# Fitting a helical minibinder to a DUF4258 protein

A binder for this site had to cover a surface of mixed chemistry: leucine, valine and alanine side chains interspersed with lysine and glutamate, mostly on helices beside short strands. The problem was to bury the nonpolar groups without stranding the charged ones. The target was a DUF4258 domain-containing protein from Cyanophyceae, possibly just one domain of it. All structures and binding outcomes here were computed, and none was tested at the bench.

Target sequence: MTQHLSDYQNRSIRLSKERLAHILEHPEMVELASQIAKVLQEPQVVRQSSSDRRVQLYYCYYEQSMVGAKWLCVVVKHLPDDALIITAYLTDKIKQGVDLWQNQ

Starting binder: DNEKDEFKFEIWILKISVELAEEKNKKRYIKTAKRLLTKLLKRIENSDKSYDKFIKEVKKLLKRLKKIKKKLKKQ

The two are predicted to dock like this:
């Protein structure tokens, strides 16, 4: 089963059961996985990956996760006819890269 | 309706989380899934709209977790 989520530019981003199961192997992600949709729709920062120009990193900051204050990063690969979530994780730092979007 | 779609998405996530708890059979996965299902159930029950099917589904997932927890205590 695959879900289709919208991002801040109204692009359709798919999330497969297999990718979600991999994300949820980290129990701290179970609490925040429902926020993946919000991170895509209302990201605070979007950066293009320096290692793969087709990859965009969507970030929102969360002060109260199971592991403290962290950025939730949703990793999306954009292809000509498709866009998919590769993974999502909690991190202390936004990765360097070309800024595509900053909210406020 | 955005509320219904949000509940469906959260139930989908937690169903997969329960499946992982059954596979891994570890306290950490069980505790996390139970806490979040309990919070979700309260939110669904407190809605102005009736979501009886979702309530039944969440309660069924909680029963699955209870079975895993009981199995761990026997070991």
């Amino acid at each position: 089963m695959t879900q289709h989520l919208s991002d801040y530019q109204n692009r359709s981003i798919r999330l497969s059961k297999e990718r979600l199961a991999h994300i949820l192997e980290h129990p701290e992600m179970v609490e925040l996985a429902s926020q993946i949709a919000k991170v895509l729709q209302e990201p605070q920062v979007v950066r293009q990956s320096s290692s793969d120009r087709r990859v965009q990193l969507y970030y929102c900051y969360y002060e109260q996760s199971m592991v403290g204050a962290k950025w939730l990063c949703v990793v999306v690969k954009h292809l000509p006819d498709d866009a998919l979530i590769i993974t999502a994780y909690l991190t202390d730092k936004i990765k360097q890269g070309v800024d595509l979007w900053q909210n406020q | 309706d955005n509320e219904k779609d949000e509940f469906k998405f959260e139930i989908w996530i937690l169903k997969i989380s329960v499946e992982l708890a059954e596979e891994k059979n570890k306290k950490r996965y069980i505790k996390t899934a139970k806490r979040l299902l309990t919070k979700l159930l309260k939110r669904i029950e407190n809605s102005d709209k009736s979501y009886d099917k979702f309530i039944k589904e969440v309660k069924k997932l909680l029963k699955r977790l209870k079975k895993i927890k009981k199995k761990l205590k026997k070991q």

The 75-residue binder met the target with its first two helices. Each variant was compared with the baseline, the best design up to that point, and replaced it only if predicted to bind better. All mutations were in the binder.

## 1. I13->M and S17->I

In helix 1, I13 rested against target L24, A33 and S34, while S17 grazed target L24 and V30. The pair was a large loss for predicted binding. M13 traded target L24 for L20, and I17 engaged target L24 and V30, but binder F9, I16 and L20 all shed contacts. The added bulk may have unsettled the helix.

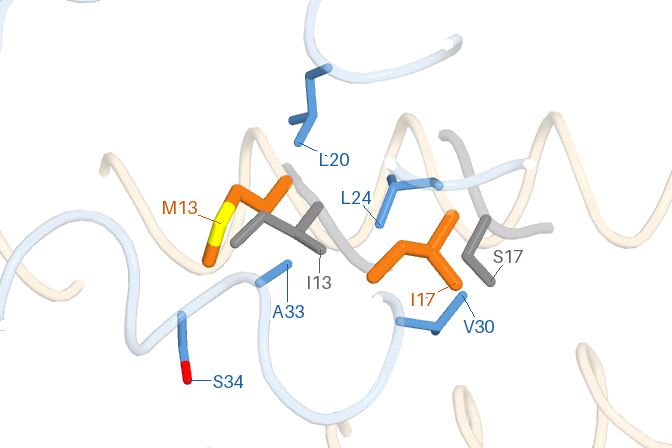
I13->M and S17->I near target L20, L24, V30, A33 and S34, with old side chains gray, new ones orange and target residues blue. Each close-up shows one of several predicted models, with close polar atoms joined by dashes; the text goes by what most predictions agree on, which may be fewer bonds.

## 2. F9->L and R35->M

F9, in helix 1, lay against target L5, L15 and S34; R35, in helix 2, brushed target E31 and M66. The computed call was that binding fell sharply. L9 only skimmed target A37, and M35 found no lasting partner. Losing the ring's reach, the charge near target E31, or both could have been responsible.

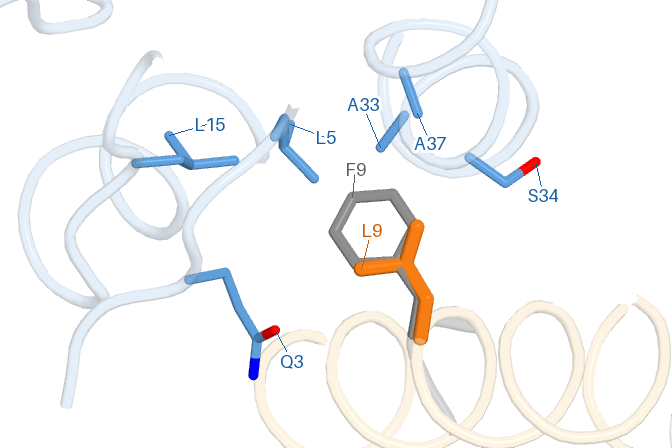
F9->L beside target L5, L15, S34 and A37.

## 3. F9->M and I16->L

This variant altered F9, with its contacts to target L5, L15 and S34, and I16, which met target K17, L20, A21 and L24 from helix 1. It showed much poorer predicted binding. M9 retained only target L5, L16 lost target A21, and binder W12 left target K17. Both replacements were hydrophobic, suggesting that shape mattered too.

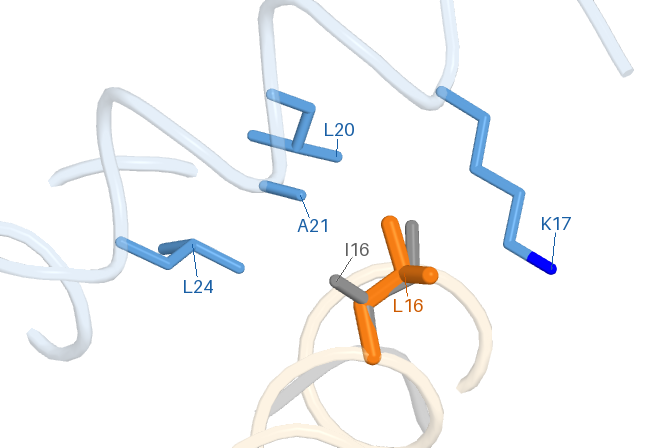
I16->L among target K17, L20, A21 and L24.

## 4. F9->S and R28->G

These mutations removed the F9 ring from target L5, L15 and S34, and the R28 side chain of helix 2 from target P27. They were a heavy loss for modelled binding. S9 hydrogen-bonded to target Q3, and G28 made no stable contact. That bond probably repaid little of the lost packing, and glycine may have weakened the helix.

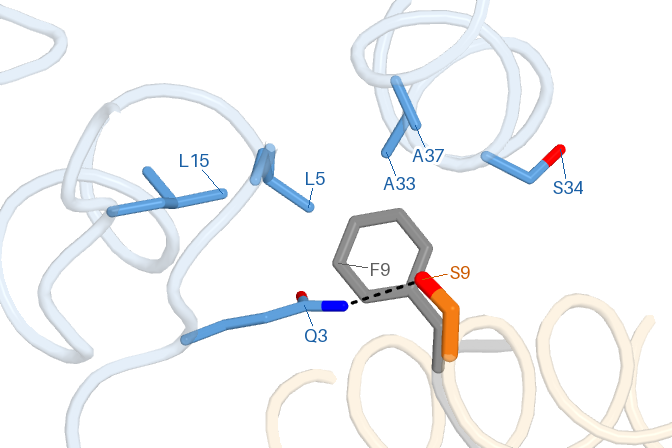
F9->S near target Q3, L5, L15 and S34.

## 5. I16->W and S17->Y

Aromatic rings replaced I16, seated against target K17, L20, A21 and L24, and S17, at the fringe of target L24 and V30. The prediction put binding far down. Y17 engaged target L24 and V30, but W16 left target A21 and L24 and reached M1, which binder W12 gave up. Binder E19 also lost its salt bridge to target K17, so the rings apparently displaced existing interactions.

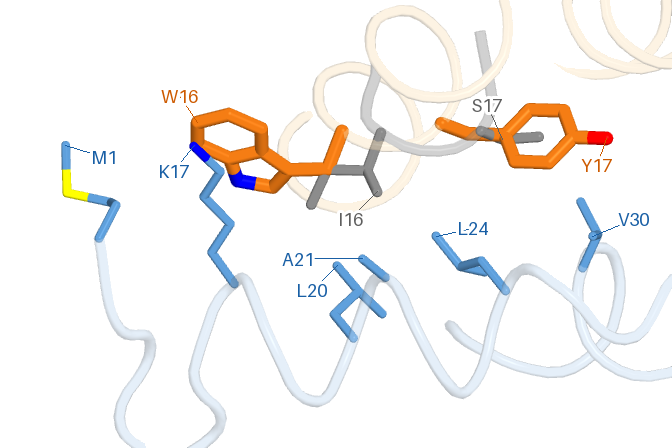
I16->W and S17->Y with target M1, K17, L20, A21, L24 and V30.

## 6. E19->A and L20->E

Further along helix 1, E19 paired with target K17, and binder L20 covered target A21 and L24. The variant showed far weaker computed binding. A19 had no persistent contact, and E20 merely grazed target A21. Deleting an ion pair and placing a carboxylate beside nonpolar surface were both plausible costs.

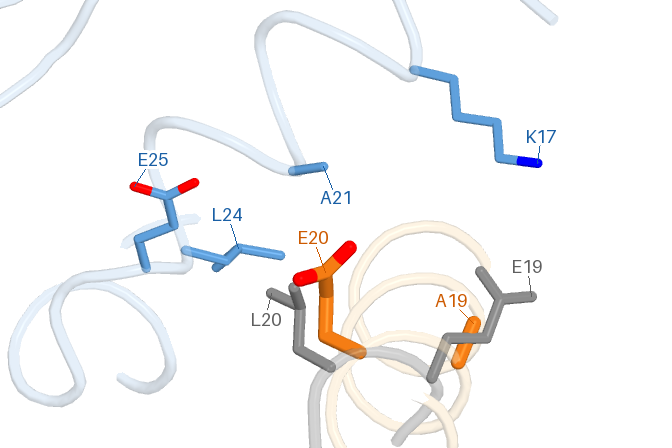
E19->A and L20->E near target K17, A21, L24 and E25.

## 7. F9->L and R28->M

F9 touched target L5, L15 and S34, and R28 leaned on target P27. Replacing them was a loss for predicted binding. L9 held only target L5, M28 moved to target M66, and binder I13 exchanged target L24 for L20. The loss was milder than with F9->L in variant 2, suggesting that the accompanying mutation mattered.

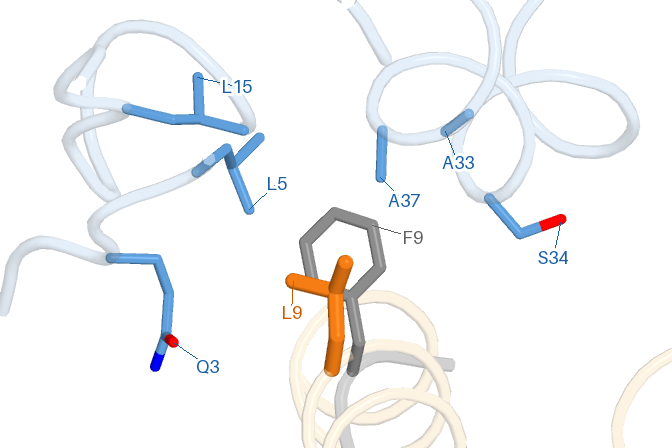
F9->L against target L5, L15 and S34.

## 8. I16->T and T32->V

I16 contacted target K17, L20, A21 and L24, while T32, in helix 2, contacted target V30. Here the computed call was that binding rose, and the variant became the baseline. Both new residues kept the same partners, and binder I13 added target L20. Threonine preserved isoleucine's β-branching in less volume, perhaps letting the helix settle, while valine offered target V30 a methyl in place of a hydroxyl. Either could have supplied the gain.

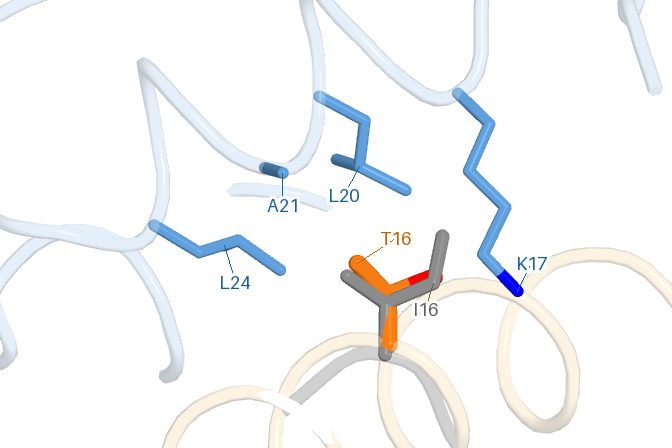
I16->T among target K17, L20, A21 and L24.

## 9. W12->F and E23->R

In helix 1 of the new baseline, W12 spanned target M1, Q3, L15, S16, K17 and L20; E23 had no regular partner. This variant showed poorer predicted binding. F12 lost target S16, R23 remained unengaged, and binder S17 slipped from target V30. The smaller ring probably covered this broad patch less fully.

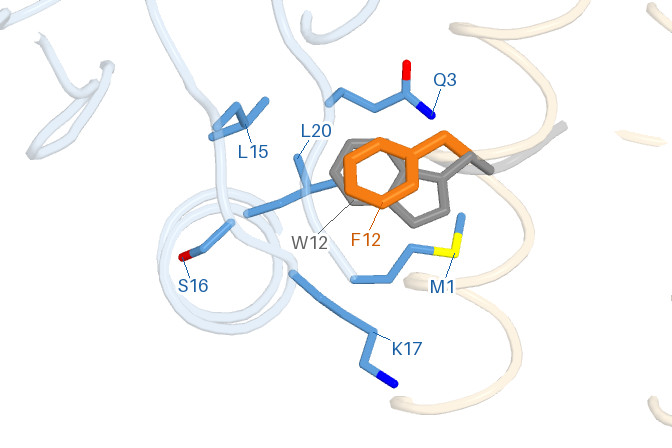
W12->F with target M1, Q3, L15, S16, K17 and L20.

## 10. E6->S and V32->A

E6, early in helix 1, made no sustained contact, whereas V32 touched target V30. Shortening both was a loss for modelled binding. S6 stayed free and A32 still reached target V30, so the contacts offered no clear explanation. Alanine may simply have buried less nonpolar surface.

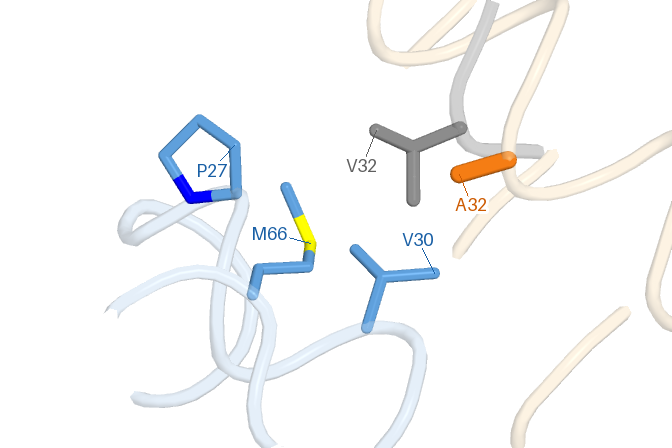
V32->A near target P27, V30 and M66.

## 11. I13->Y and Y29->V

I13 sat against target L20, L24, A33 and S34. Y29, in helix 2, lay on target E25 and P27 and hydrogen-bonded to the E25 backbone. Binding was predicted to drop steeply. Y13 kept its partners and added a hydrogen bond to the target V30 backbone, but V29 made only glancing contacts. The missing tyrosine at 29 was the likelier cause, although strain from Y13 could not be excluded.

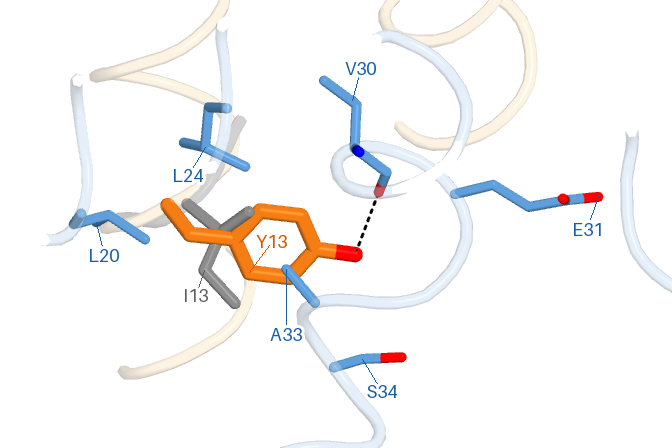
I13->Y with target L20, L24, V30, A33 and S34.

## 12. I13->V and L20->V

Valine replaced both I13, which met target L20, L24, A33 and S34, and binder L20, which met target A21 and L24. The variant showed essentially unchanged predicted binding, and the baseline stayed. V13 retained only target A33, V20 kept its partners, and binder K24 reached target E25. Modest trimming seemed tolerable here, despite the lost contacts.

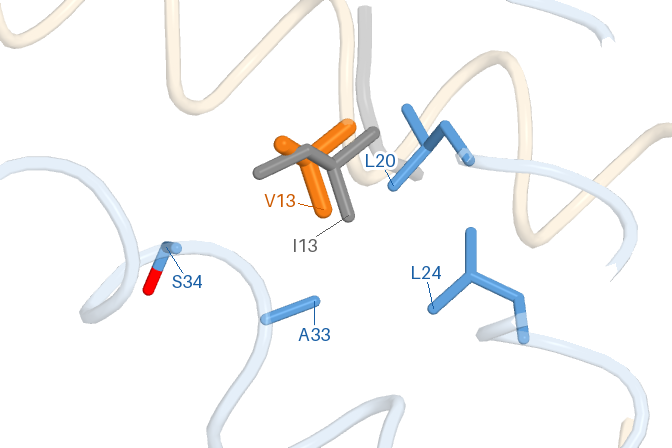
I13->V near target L20, L24, A33 and S34.

## 13. S17->A and L36->M

S17 touched target V30 from helix 1, and L36 touched target V30 and E31 from helix 2. The pair was a gain for predicted binding and joined T16 and V32 in the baseline. Both positions kept their partners, and binder R35 formed a salt bridge with target E31. That bridge had also appeared in poorer variants, so it was no sufficient explanation. Helix-favoring alanine and flexible methionine may have fitted better around target V30, but their effects were not separated.

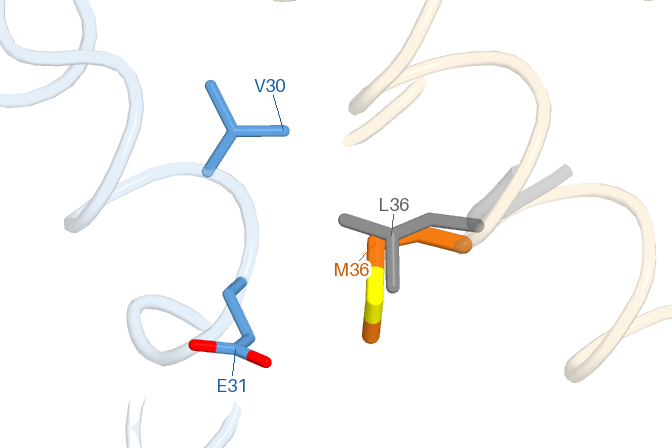
L36->M beside target V30 and E31.

## 14. A17->F and E19->W

A17 contacted target V30, and E19 formed the salt bridge to target K17. With aromatics at both positions, the computed call was that binding went down. F17 added target L24, but W19 only brushed target A21. Binder T16 lost target K17, and binder R35 lost its bridge to target E31. The extra nonpolar contact apparently did not offset the broken ion pairs or possible crowding.

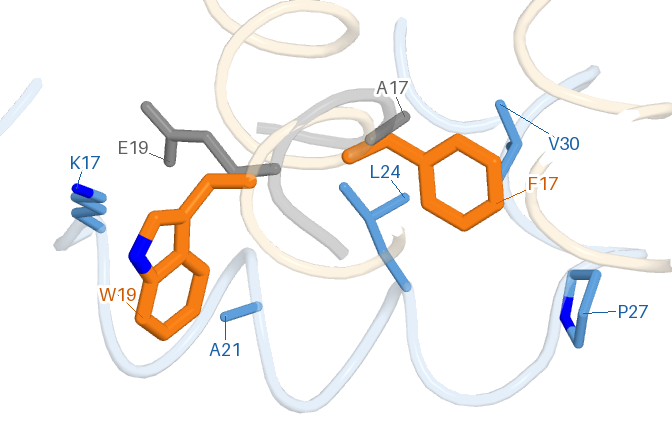
A17->F and E19->W near target K17, A21, L24 and V30.

## 15. E6->R and F9->L

E6 had no lasting contact, while F9 now reached target Q3, L5, L15, S34 and A37. The variant showed about the same modelled binding and was not retained. R6 remained unengaged, and L9 kept only target Q3 and L5. The contacts did not explain this tolerance. Set beside variants 2 and 7, it suggested that leucine's effect depended on the rest of the binder.

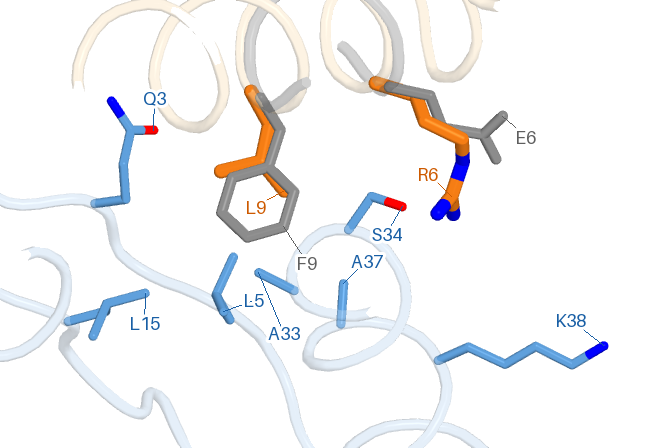
E6->R and F9->L near target Q3, L5, L15, S34, A37 and K38.

## 16. W12->F and K26->M

W12 covered target M1, Q3 and L15 through K17, along with L20; K26, in a binder loop, had no stable partner. The mutations were a loss for predicted binding. F12 again missed target S16, M26 stayed unengaged, and binder M36 lost target V30. This repeat of variant 9's outcome, with a different companion mutation, pointed to the value of tryptophan's larger ring.

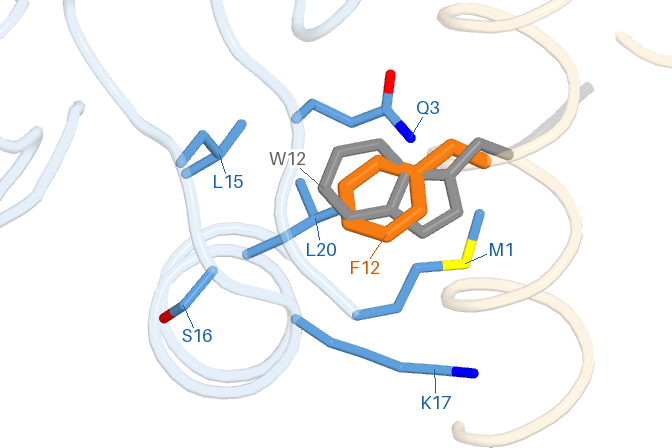
W12->F with target M1, Q3, L15, S16, K17 and L20.

## 17. M36->L and K67->P

M36 lay against target V30 and E31, while K67, in helix 3, made no sustained contact. The prediction placed binding far below the baseline. L36 kept the same partners, and P67 had none. Proline lacks the amide hydrogen that a helix needs and may have disturbed the fold, so the result said little about position 36.

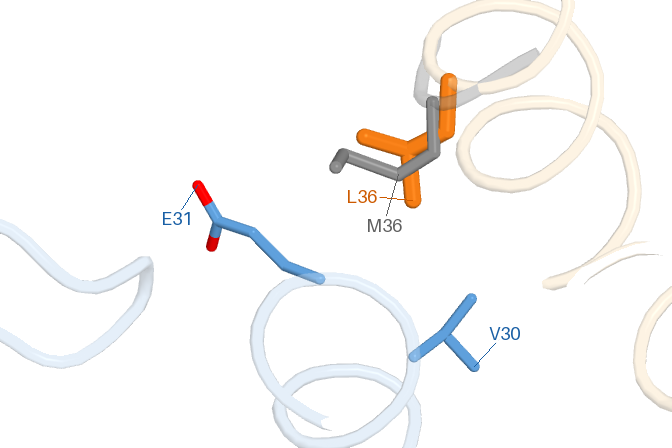
M36->L beside target V30 and E31.

## What the target asked of a binder

The best design was variant 13, carrying I16->T, S17->A, T32->V and L36->M. It was predicted to bind better than the start, with a confidently modelled interface.

Final binder: DNEKDEFKFEIWILKTAVELAEEKNKKRYIKVAKRMLTKLLKRIENSDKSYDKFIKEVKKLLKRLKKIKKKLKKQ

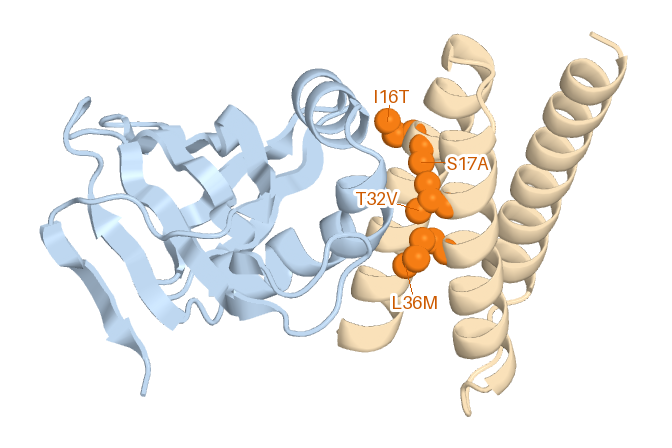
The whole final complex, with the target pale blue, the binder pale orange and side chains that differ from the start as orange spheres.

Because mutations came in pairs, the preferences at single positions remained inferences. In helix 1, the predictions favored W12 across the patch around target L15 and L20, and F9 near target L5, although leucine was tolerated there in one setting. They favored branched aliphatic residues at binder 13 and 20, compact T16 and A17, and E19 opposite target K17. In helix 2, they favored Y29 at target E25 and P27, with nonpolar V32 and M36 around target V30; R28 and R35 flanked these, meeting target P27 and E31.

The predictions disfavored variants with added bulk at binder 16 or 17, a negative charge at 20, no acid at 19, or glycine or proline within a helix. Overall, they favored keeping the aromatic contacts and ion pairs while making small adjustments to the fit between them.